Engineer: The target is an HTH cro/C1-type domain-containing protein from Weeksella, possibly just one domain of it: MKESDKAKRLILFLEEVRLKKNMSRYRLSKLTGLPESTIKRTLDFMNEPLLSNFLKIADALEVKVSAEVLNEASNK

The starting antibody Fv, with its heavy chain (HC) and light chain (LC) each numbered sequentially: VH: DVQLQESGPSLVKPSQTLSLTCSVTGDSIALAPWSWIRKFPGNRLEYMGYVLIFFSSIYNPSLKSRISITRDTSKNQYYLDLNSVTTEDTATYYCANKRFYYWGQGTLVTVSA VL: DIVLTQSPATLSVTPGNSVSLSCRASQSIGEDLHWYQQKSHESPRLLIKYASTLVSGIPSRFRGRGRGTRFRLSINSVETEDFGMYFCQQTATKPPTFGGGTKLEIK

Computed backbone of the complex, before any changes:
Amino acid sequence: MKESDKAKRLILFLEEVRLKKNMSRYRLSKLTGLPESTIKRTLDFMNEPLLSNFLKIADALEVKVSAEVLNEASNK
Amino acid sequence: DVQLQESGPSLVKPSQTLSLTCSVTGDSIALAPWSWIRKFPGNRLEYMGYVLIFFSSIYNPSLKSRISITRDTSKNQYYLDLNSVTTEDTATYYCANKRFYYWGQGTLVTVSA
Amino acid sequence: DIVLTQSPATLSVTPGNSVSLSCRASQSIGEDLHWYQQKSHESPRLLIKYASTLVSGIPSRFRGRGRGTRFRLSINSVETEDFGMYFCQQTATKPPTFGGGTKLEIK
């Protein structure tokens, strides 16, 4: 999977959460403090978004962002 | 370039299920929301619903008990099923994507006894 | 549902003149208003997104403006290929809804 496809899927997840919550892009702009134009460009994936903008939108949508190390060995 | 093509029967009898397929080329249906829209005689347009990737499809409440929109990402196709049709469901049906930037050519479905 | 009211229903114009089409929303939709053109026997074509952003490939004689509940689509120096139906659409609140359309026809 290309790196841009991974970013598109992450943005798509946020957009689908916004749709399920029936939250306007204007409301999201107010919650994040980002300009509405930035919300629109980000959620439409018009270009690769800044990570900080992604995280602000995730927070406003109550989406937890986490990371895990793959293939980490453990003694179980 | 992205292309969308609707396919299915042009005539459906009342009380039956209207079933349509949207075939997409030039883009993946797994990377964006995709939708069905219809245009009635008299030029009224109605959004029908989105198929979503991570969640259940979202439907226009006016259709909620009669509509199902599903997808098959391996075929890059998504589908419309509209149950219990009446003559008032006669319309041109469009598939569309990316917040309606790309539309199919449309297919006229007539509901008639 | 958010109701979009387009006016006039029909607008007759001589080619070369300029026109303005109106779309009014029943409640504020910010800038989440889009304009489409549909000619006979064709699919709708997106002209303007988010009230004022011209879509790539659309002639610069088309201009959108507005915010909140009142929006306009202007066509400077109408050309013969511009005749047809024009629809506004809101995407601020689900379900997305469309206006009833304005028919632009030759005078």

Analyst: All structures and binding effects here are computational predictions, with no experimental measurements behind them.

Engineer: With LC A92Y, would the complex be more or less stable?

Analyst: About equally stable, by prediction. In CDR-L3, Ala92 only grazes target Ser24, while tyrosine rests against it. Covering such a small polar residue may add little, and the starting design remains the current lead.

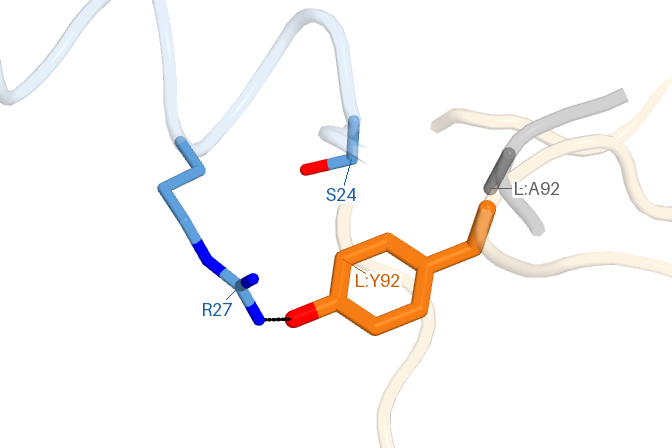
LC A92Y near target Ser24 and Arg27, with the old side chain gray, the new one orange and target residues blue. Throughout, dashed lines are the polar contacts of just the one model drawn; the text counts only contacts that most of the models share.

Engineer: Claim: LC A92Y+K94Q binds better than the current lead. Agree or disagree?

Analyst: Agree, it is predicted to bind better, and both substitutions carry forward. Tyr92 again meets target Ser24. Gln94 keeps lysine's packing and backbone hydrogen bond with target Asn22, but loses the bond to the target's Leu19 backbone. New hydrogen bonds link HC Ser56 to target Lys20 and LC Thr93 to Asn22. Since A92Y alone is neutral, K94Q or the pairing seems responsible, perhaps by removing positive charge near Lys20.

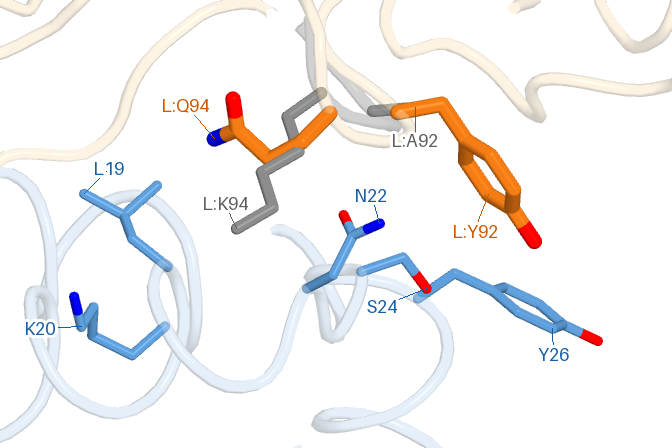
LC A92Y+K94Q with target Leu19, Lys20, Asn22, Ser24 and Tyr26.

Engineer: Could HC L52V+F54Y give a tighter hold?

Analyst: No, the predicted hold is far looser. In CDR-H2, Leu52 lies against target Glu16 and Lys20, while Phe54 nestles among Arg9, Leu12, Phe13 and Glu16 on the same helix. The variant has no reliable docked structure, so its contacts are unknown and neither substitution can be singled out.

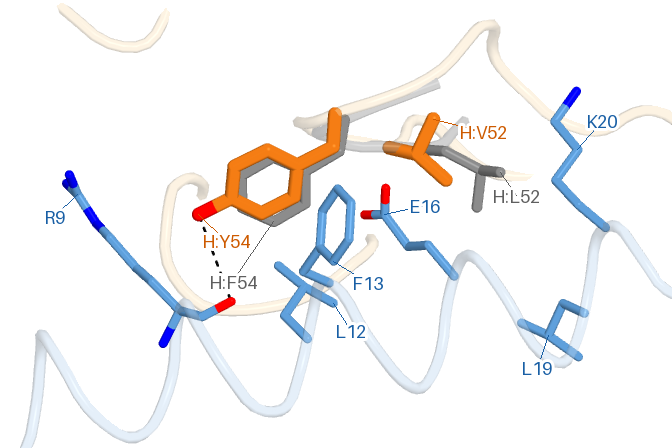
HC L52V+F54Y with target Arg9, Leu12, Phe13, Glu16, Leu19 and Lys20.

Engineer: What's the binding outcome of HC I53L+S56Y?

Analyst: A large predicted reduction. Leu53 preserves isoleucine's packing on target Leu12 and its backbone bond to Glu16. But Ser56 hydrogen-bonds to target Lys20 through both backbone and side chain, whereas Tyr56 hardly reaches it. HC Ala30 also loses its backbone bond to target Arg9. The missing bonds could explain the drop, though the substitutions aren't separated.

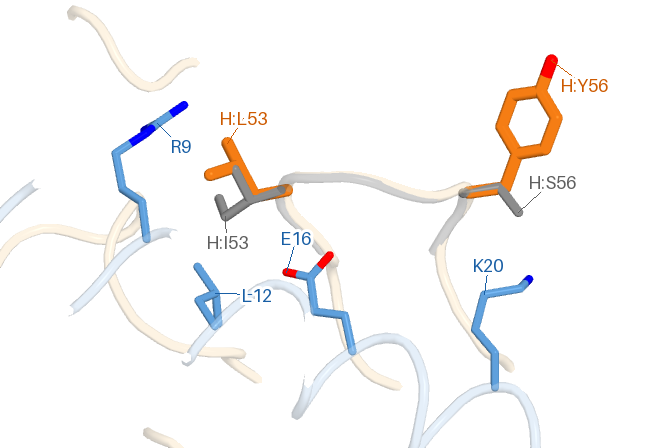
HC I53L+S56Y with target Arg9, Leu12, Glu16 and Lys20.

Engineer: Could HC L31A+LC Q94A weaken the interaction?

Analyst: Yes, it is predicted to weaken it. In CDR-H1, Leu31 leans on target Asp5 and Arg9, but alanine merely brushes Leu12. Ala94 keeps the backbone bond to target Asn22 without glutamine's packing. The HC Ala30 bond to Arg9 and LC Thr93 bond to Asn22 disappear too. Trimming both side chains probably sacrifices too much contact.

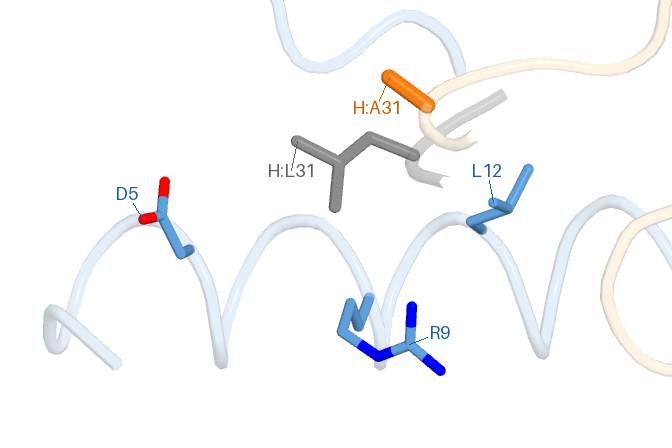
HC L31A with target Asp5, Arg9 and Leu12.

Engineer: Would HC F54Y+S57V make the complex more or less stable?

Analyst: Far less stable in the prediction, with no dependable binding arrangement. Ser57 only skims target Lys20, whereas Phe54 is closely surrounded. F54Y has now appeared in two steep losses, suggesting its hydroxyl fits poorly near target Leu12 and Phe13, although both variants contain another substitution.

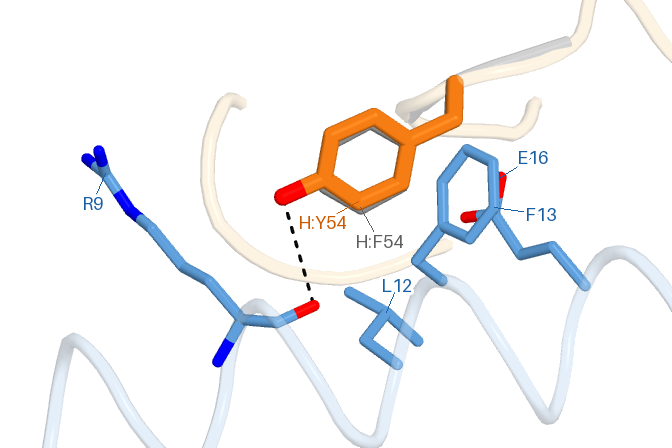
HC F54Y with target Arg9, Leu12, Phe13 and Glu16.

Engineer: Claim: HC I53F+F54L is a better binder than the current lead.

Analyst: Disagree; it is expected to bind far worse, and its placement is uncertain. Ile53 and Phe54 normally share target Leu12, and both backbones bond to Glu16. The replacements are still hydrophobic, so shape presumably matters as well as greasiness.

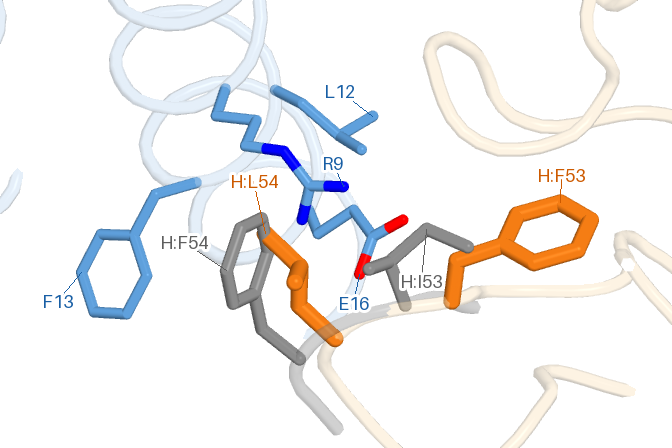
HC I53F+F54L with target Arg9, Leu12, Phe13 and Glu16.

Engineer: Could LC T91I tighten the hold?

Analyst: Yes, the modelled hold is tighter, making this the current lead. Thr91 in CDR-L3 has no lasting target contact, while Ile91 bonds through its backbone to target Arg25. That arginine gains a salt bridge with LC Asp32 and gives up a hydrogen bond with LC Tyr50. The nonpolar side chain probably acts indirectly, settling the loop around Arg25.

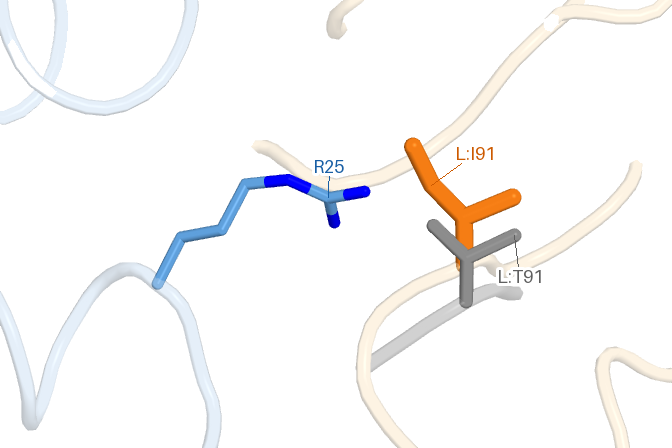
LC T91I with target Arg25.

Engineer: What happens to binding with HC L52F?

Analyst: A predicted reduction. Phenylalanine keeps leucine's contacts with target Glu16 and Lys20 and adds Leu19. However, HC Ser56 loses its bonds to Lys20, and HC Ile58 comes off Leu19. The larger ring seems to gain contact by displacing its neighbors.

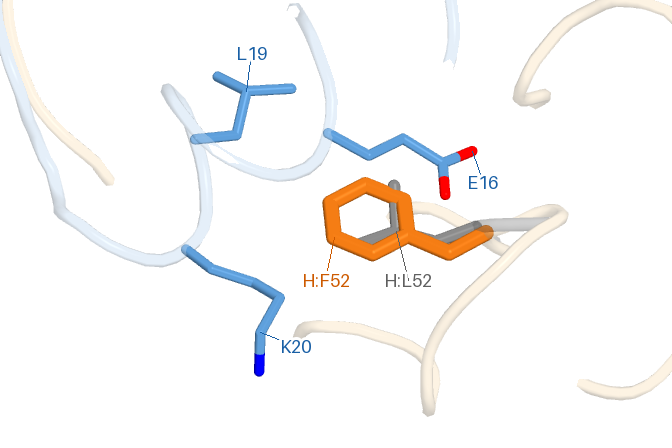
HC L52F with target Glu16, Leu19 and Lys20.

Engineer: Could HC F54M weaken the interaction?

Analyst: Yes, the prediction is much weaker binding. Methionine still touches target Arg9, Leu12, Phe13 and Glu16 and retains the backbone bond to Glu16, so the contacts don't explain the loss. A flat, rigid ring may fill this site better than a flexible chain. This substitution stands alone, giving the clearest evidence for Phe54.

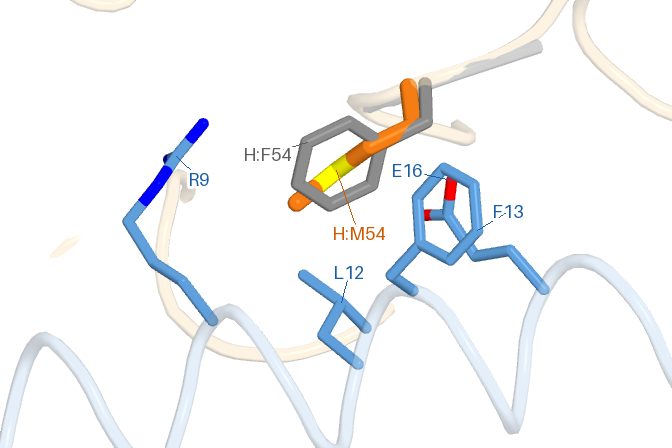
HC F54M with target Arg9, Leu12, Phe13 and Glu16.

Engineer: With HC A30E+L31I+F54H, is the complex more or less stable?

Analyst: Less stable, as computed. Glu30 trades alanine's backbone bond to target Arg9 for packing and a salt bridge. Ile31 keeps only Lys8 from leucine's contacts with target Asp5, Lys8 and Arg9. His54 adds a hydrogen bond to Glu16 but lets go of Arg9. The new polar interactions apparently don't repay the lost packing.

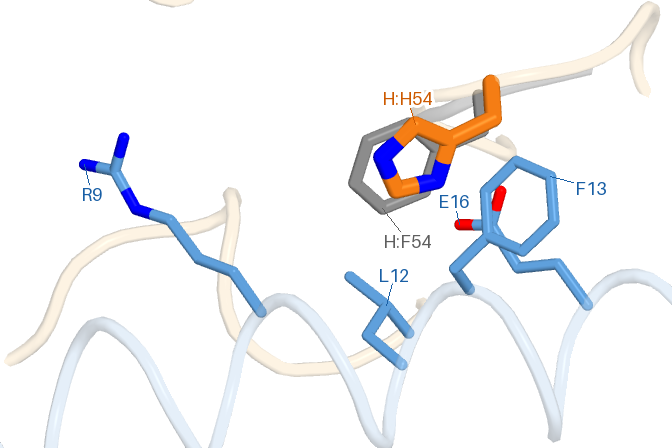
HC F54H with target Arg9, Leu12, Phe13 and Glu16.

Engineer: Claim: HC L52F+I53V binds better than the current lead.

Analyst: Disagree; predicted binding is worse. Val53 retains isoleucine's contacts with target Leu12 and Glu16. Phe52 again reaches Leu19 while HC Ser56 loses its bonds to Lys20, and HC Leu31 also leaves target Lys8. The resemblance to L52F alone points toward the ring as the cause.

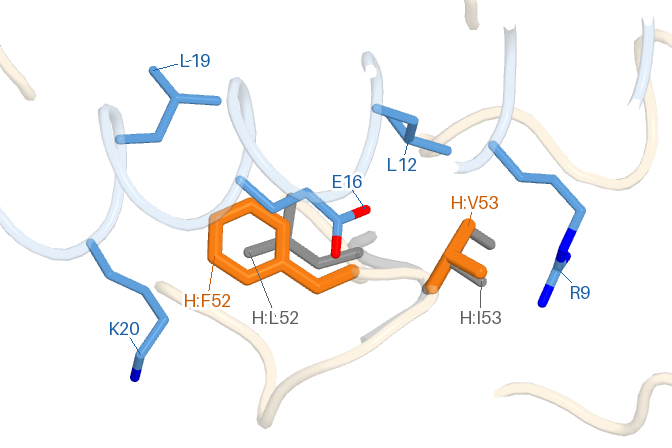
HC L52F+I53V with target Arg9, Leu12, Glu16, Leu19 and Lys20.

Engineer: Could HC L31Y+LC D32Y+LC I91V give a tighter hold?

Analyst: No, a far looser one is predicted. Tyr31 keeps leucine's partners. In CDR-L1, Tyr32 hydrogen-bonds to target Glu36 and packs against it and Lys40, but forfeits aspartate's salt bridges to Arg25 and Lys40. Val91 lacks the backbone bond to Arg25 here, and LC Arg67 loses its salt bridge to Glu36. LC Gln94 also shifts from target Asn22 to the Leu19 backbone. Disrupting the charged network is a plausible cause, but no substitution is isolated.

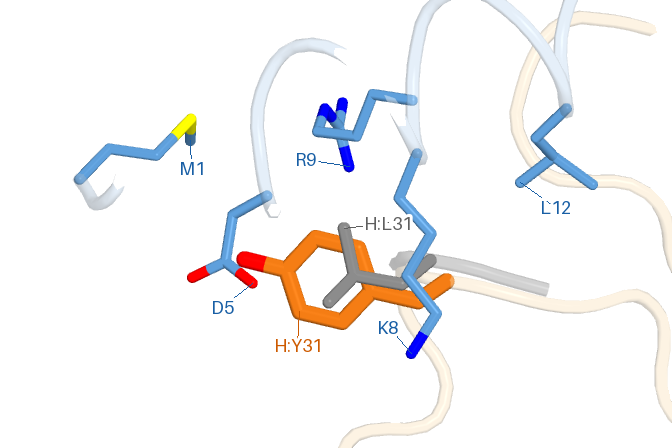
HC L31Y with target Met1, Asp5, Lys8, Arg9 and Leu12.

Engineer: What's the outcome for HC A30V+L52R+F55Y?

Analyst: A large reduction in predicted binding, with no trustworthy model of the complex. In the current lead, Ala30 bonds to target Arg9, Leu52 touches Glu16 and Lys20, and Phe55 covers Phe13, Glu16, Val17 and Lys20. An arginine beside Lys20 or a hydroxyl near Phe13 and Val17 could be costly, but that is conjecture.

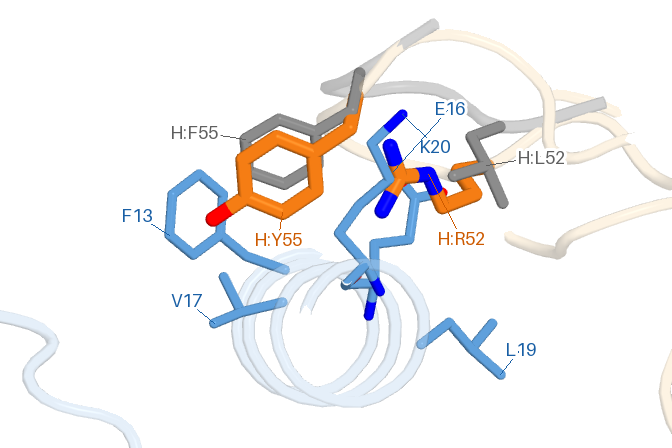
HC L52R+F55Y laid onto the earlier design's pose, with target Phe13, Glu16, Val17, Leu19 and Lys20.

Engineer: Could HC L52Y+HC S56E+LC I91H weaken the interaction?

Analyst: Yes, it is expected to weaken it greatly, and again no convincing placement emerges. The substitutions replace Leu52 against target Glu16 and Lys20, Ser56 bonded to Lys20, and Ile91 bonded to Arg25. Glutamate might in principle pair with Lys20, but it would also bring negative charge near Glu16. Their separate effects are unknown.

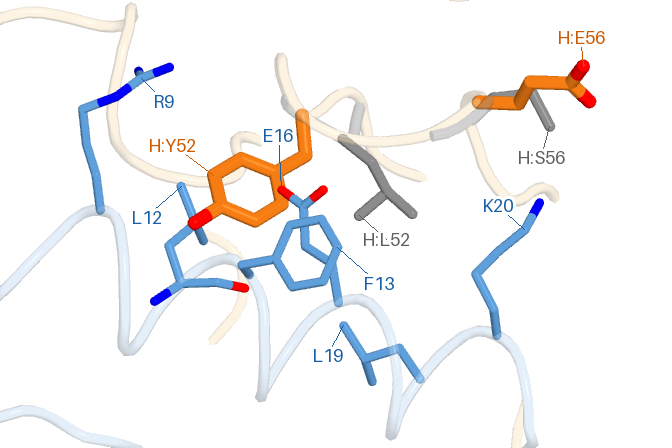
HC L52Y+S56E laid onto the earlier design's pose, with target Leu12, Phe13, Glu16, Leu19 and Lys20.

Engineer: Would HC K98S+LC D32P+LC Y92R leave the complex more or less stable?

Analyst: Less stable, according to the prediction. In CDR-H3, Lys98 forms a salt bridge with target Glu15, and Asp32 bridges to Arg25 and Lys40. Neither replacement holds a target contact. Arg92 adds a hydrogen bond to Ser24, but LC Ile91 loses Arg25, LC Arg67 loses Glu36, and LC Tyr50 switches its bond from Asp44 to Arg25. The lost salt bridges probably outweigh any relief from like charges near Lys98 and Asp32.

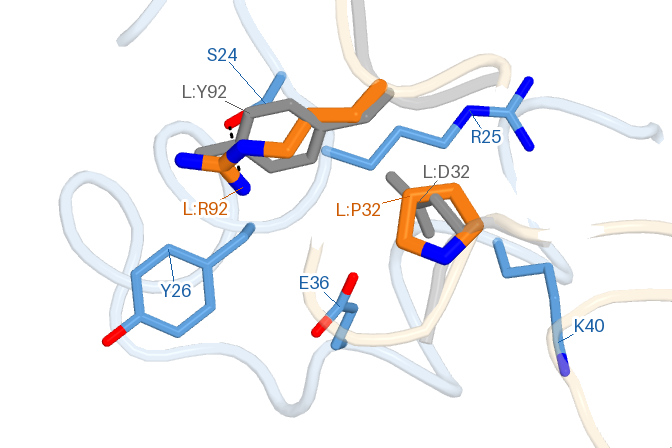
LC D32P+Y92R with target Ser24, Arg25, Tyr26, Glu36 and Lys40.

Engineer: Claim: HC L31I+HC I53V+LC I91V is a better binder than the current lead.

Analyst: Agree, it is predicted to bind better, and all three carry forward. Val53 keeps its contacts with target Leu12 and Glu16, and Val91 keeps the backbone bond to Arg25. Ile31 withdraws from leucine's partners, only grazing target Arg9 and Leu12, and HC Ala30 loses its bond to Arg9. LC Gln94 gains a bond to the Leu19 backbone. These contacts don't clearly explain the gain, though smaller side chains may let the loops seat better.

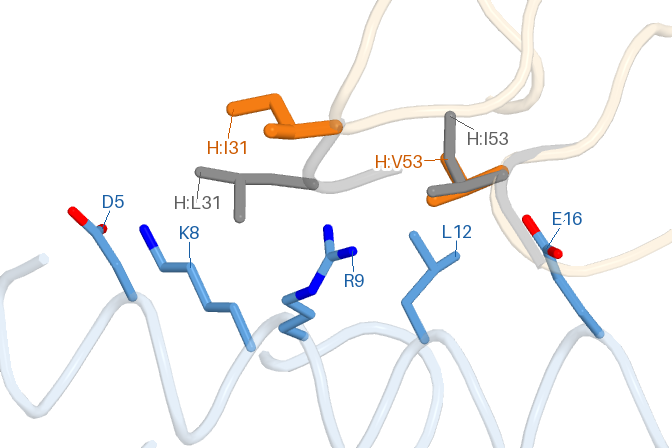
HC L31I+I53V with target Asp5, Lys8, Arg9, Leu12 and Glu16.

Engineer: Could HC I31L give a tighter hold?

Analyst: No, the predicted hold stays similar, so Ile31 remains. Leucine makes the same faint contact with target Arg9 and Leu12. This suggests the preceding gain comes from one or both valines.

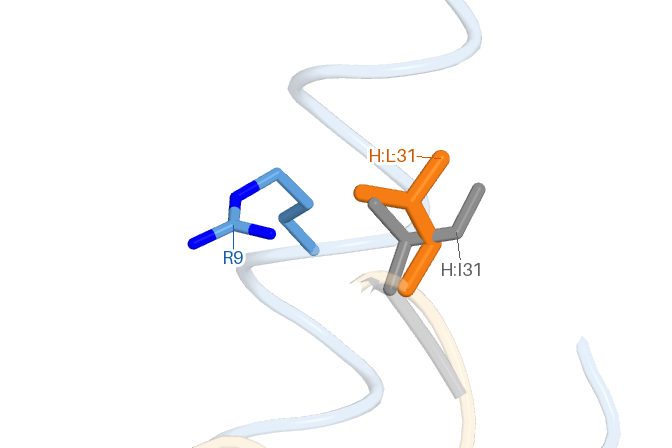
HC I31L with target Arg9.

Engineer: Which design is best overall?

Analyst: The one carrying HC L31I+I53V and LC T91V+A92Y+K94Q, predicted to bind far better than the start through a confidently modelled interface: VH: DVQLQESGPSLVKPSQTLSLTCSVTGDSIAIAPWSWIRKFPGNRLEYMGYVLVFFSSIYNPSLKSRISITRDTSKNQYYLDLNSVTTEDTATYYCANKRFYYWGQGTLVTVSA VL: DIVLTQSPATLSVTPGNSVSLSCRASQSIGEDLHWYQQKSHESPRLLIKYASTLVSGIPSRFRGRGRGTRFRLSINSVETEDFGMYFCQQVYTQPPTFGGGTKLEIK

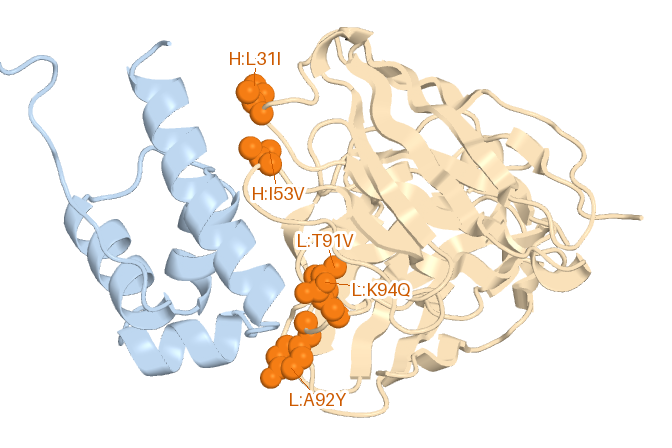
The whole final complex, with the target pale blue, the binder pale orange and side chains that differ from the start as orange spheres.

Engineer: What does this target want from a binder?

Analyst: The predictions favor a closely fitted, hydrophobic CDR-H2 against the target helix from Arg9 to Lys20. HC Phe54 is the best-supported requirement, since every variant replacing it fares worse. Around it, the favored design has Leu52, a compact Val53, Phe55 over target Phe13 and Val17, and a small Ser56 bonding to Lys20.

The rest of the site favors complementary charges: LC Asp32 with target Arg25 and Lys40, LC Glu31 with Lys40, LC Arg67 with Glu36, and HC Lys98 with Glu15. In CDR-L3, a branched nonpolar residue at 91 and a neutral glutamine at 94 appear to support hydrogen bonds to target Arg25 and Asn22. HC position 31 accepts leucine or isoleucine.

The predictions argue against replacing Phe54, enlarging HC position 52 or giving up the salt bridges, though the evidence on charges comes from combined substitutions. An added contact seems of little value when it costs the neighboring residues theirs.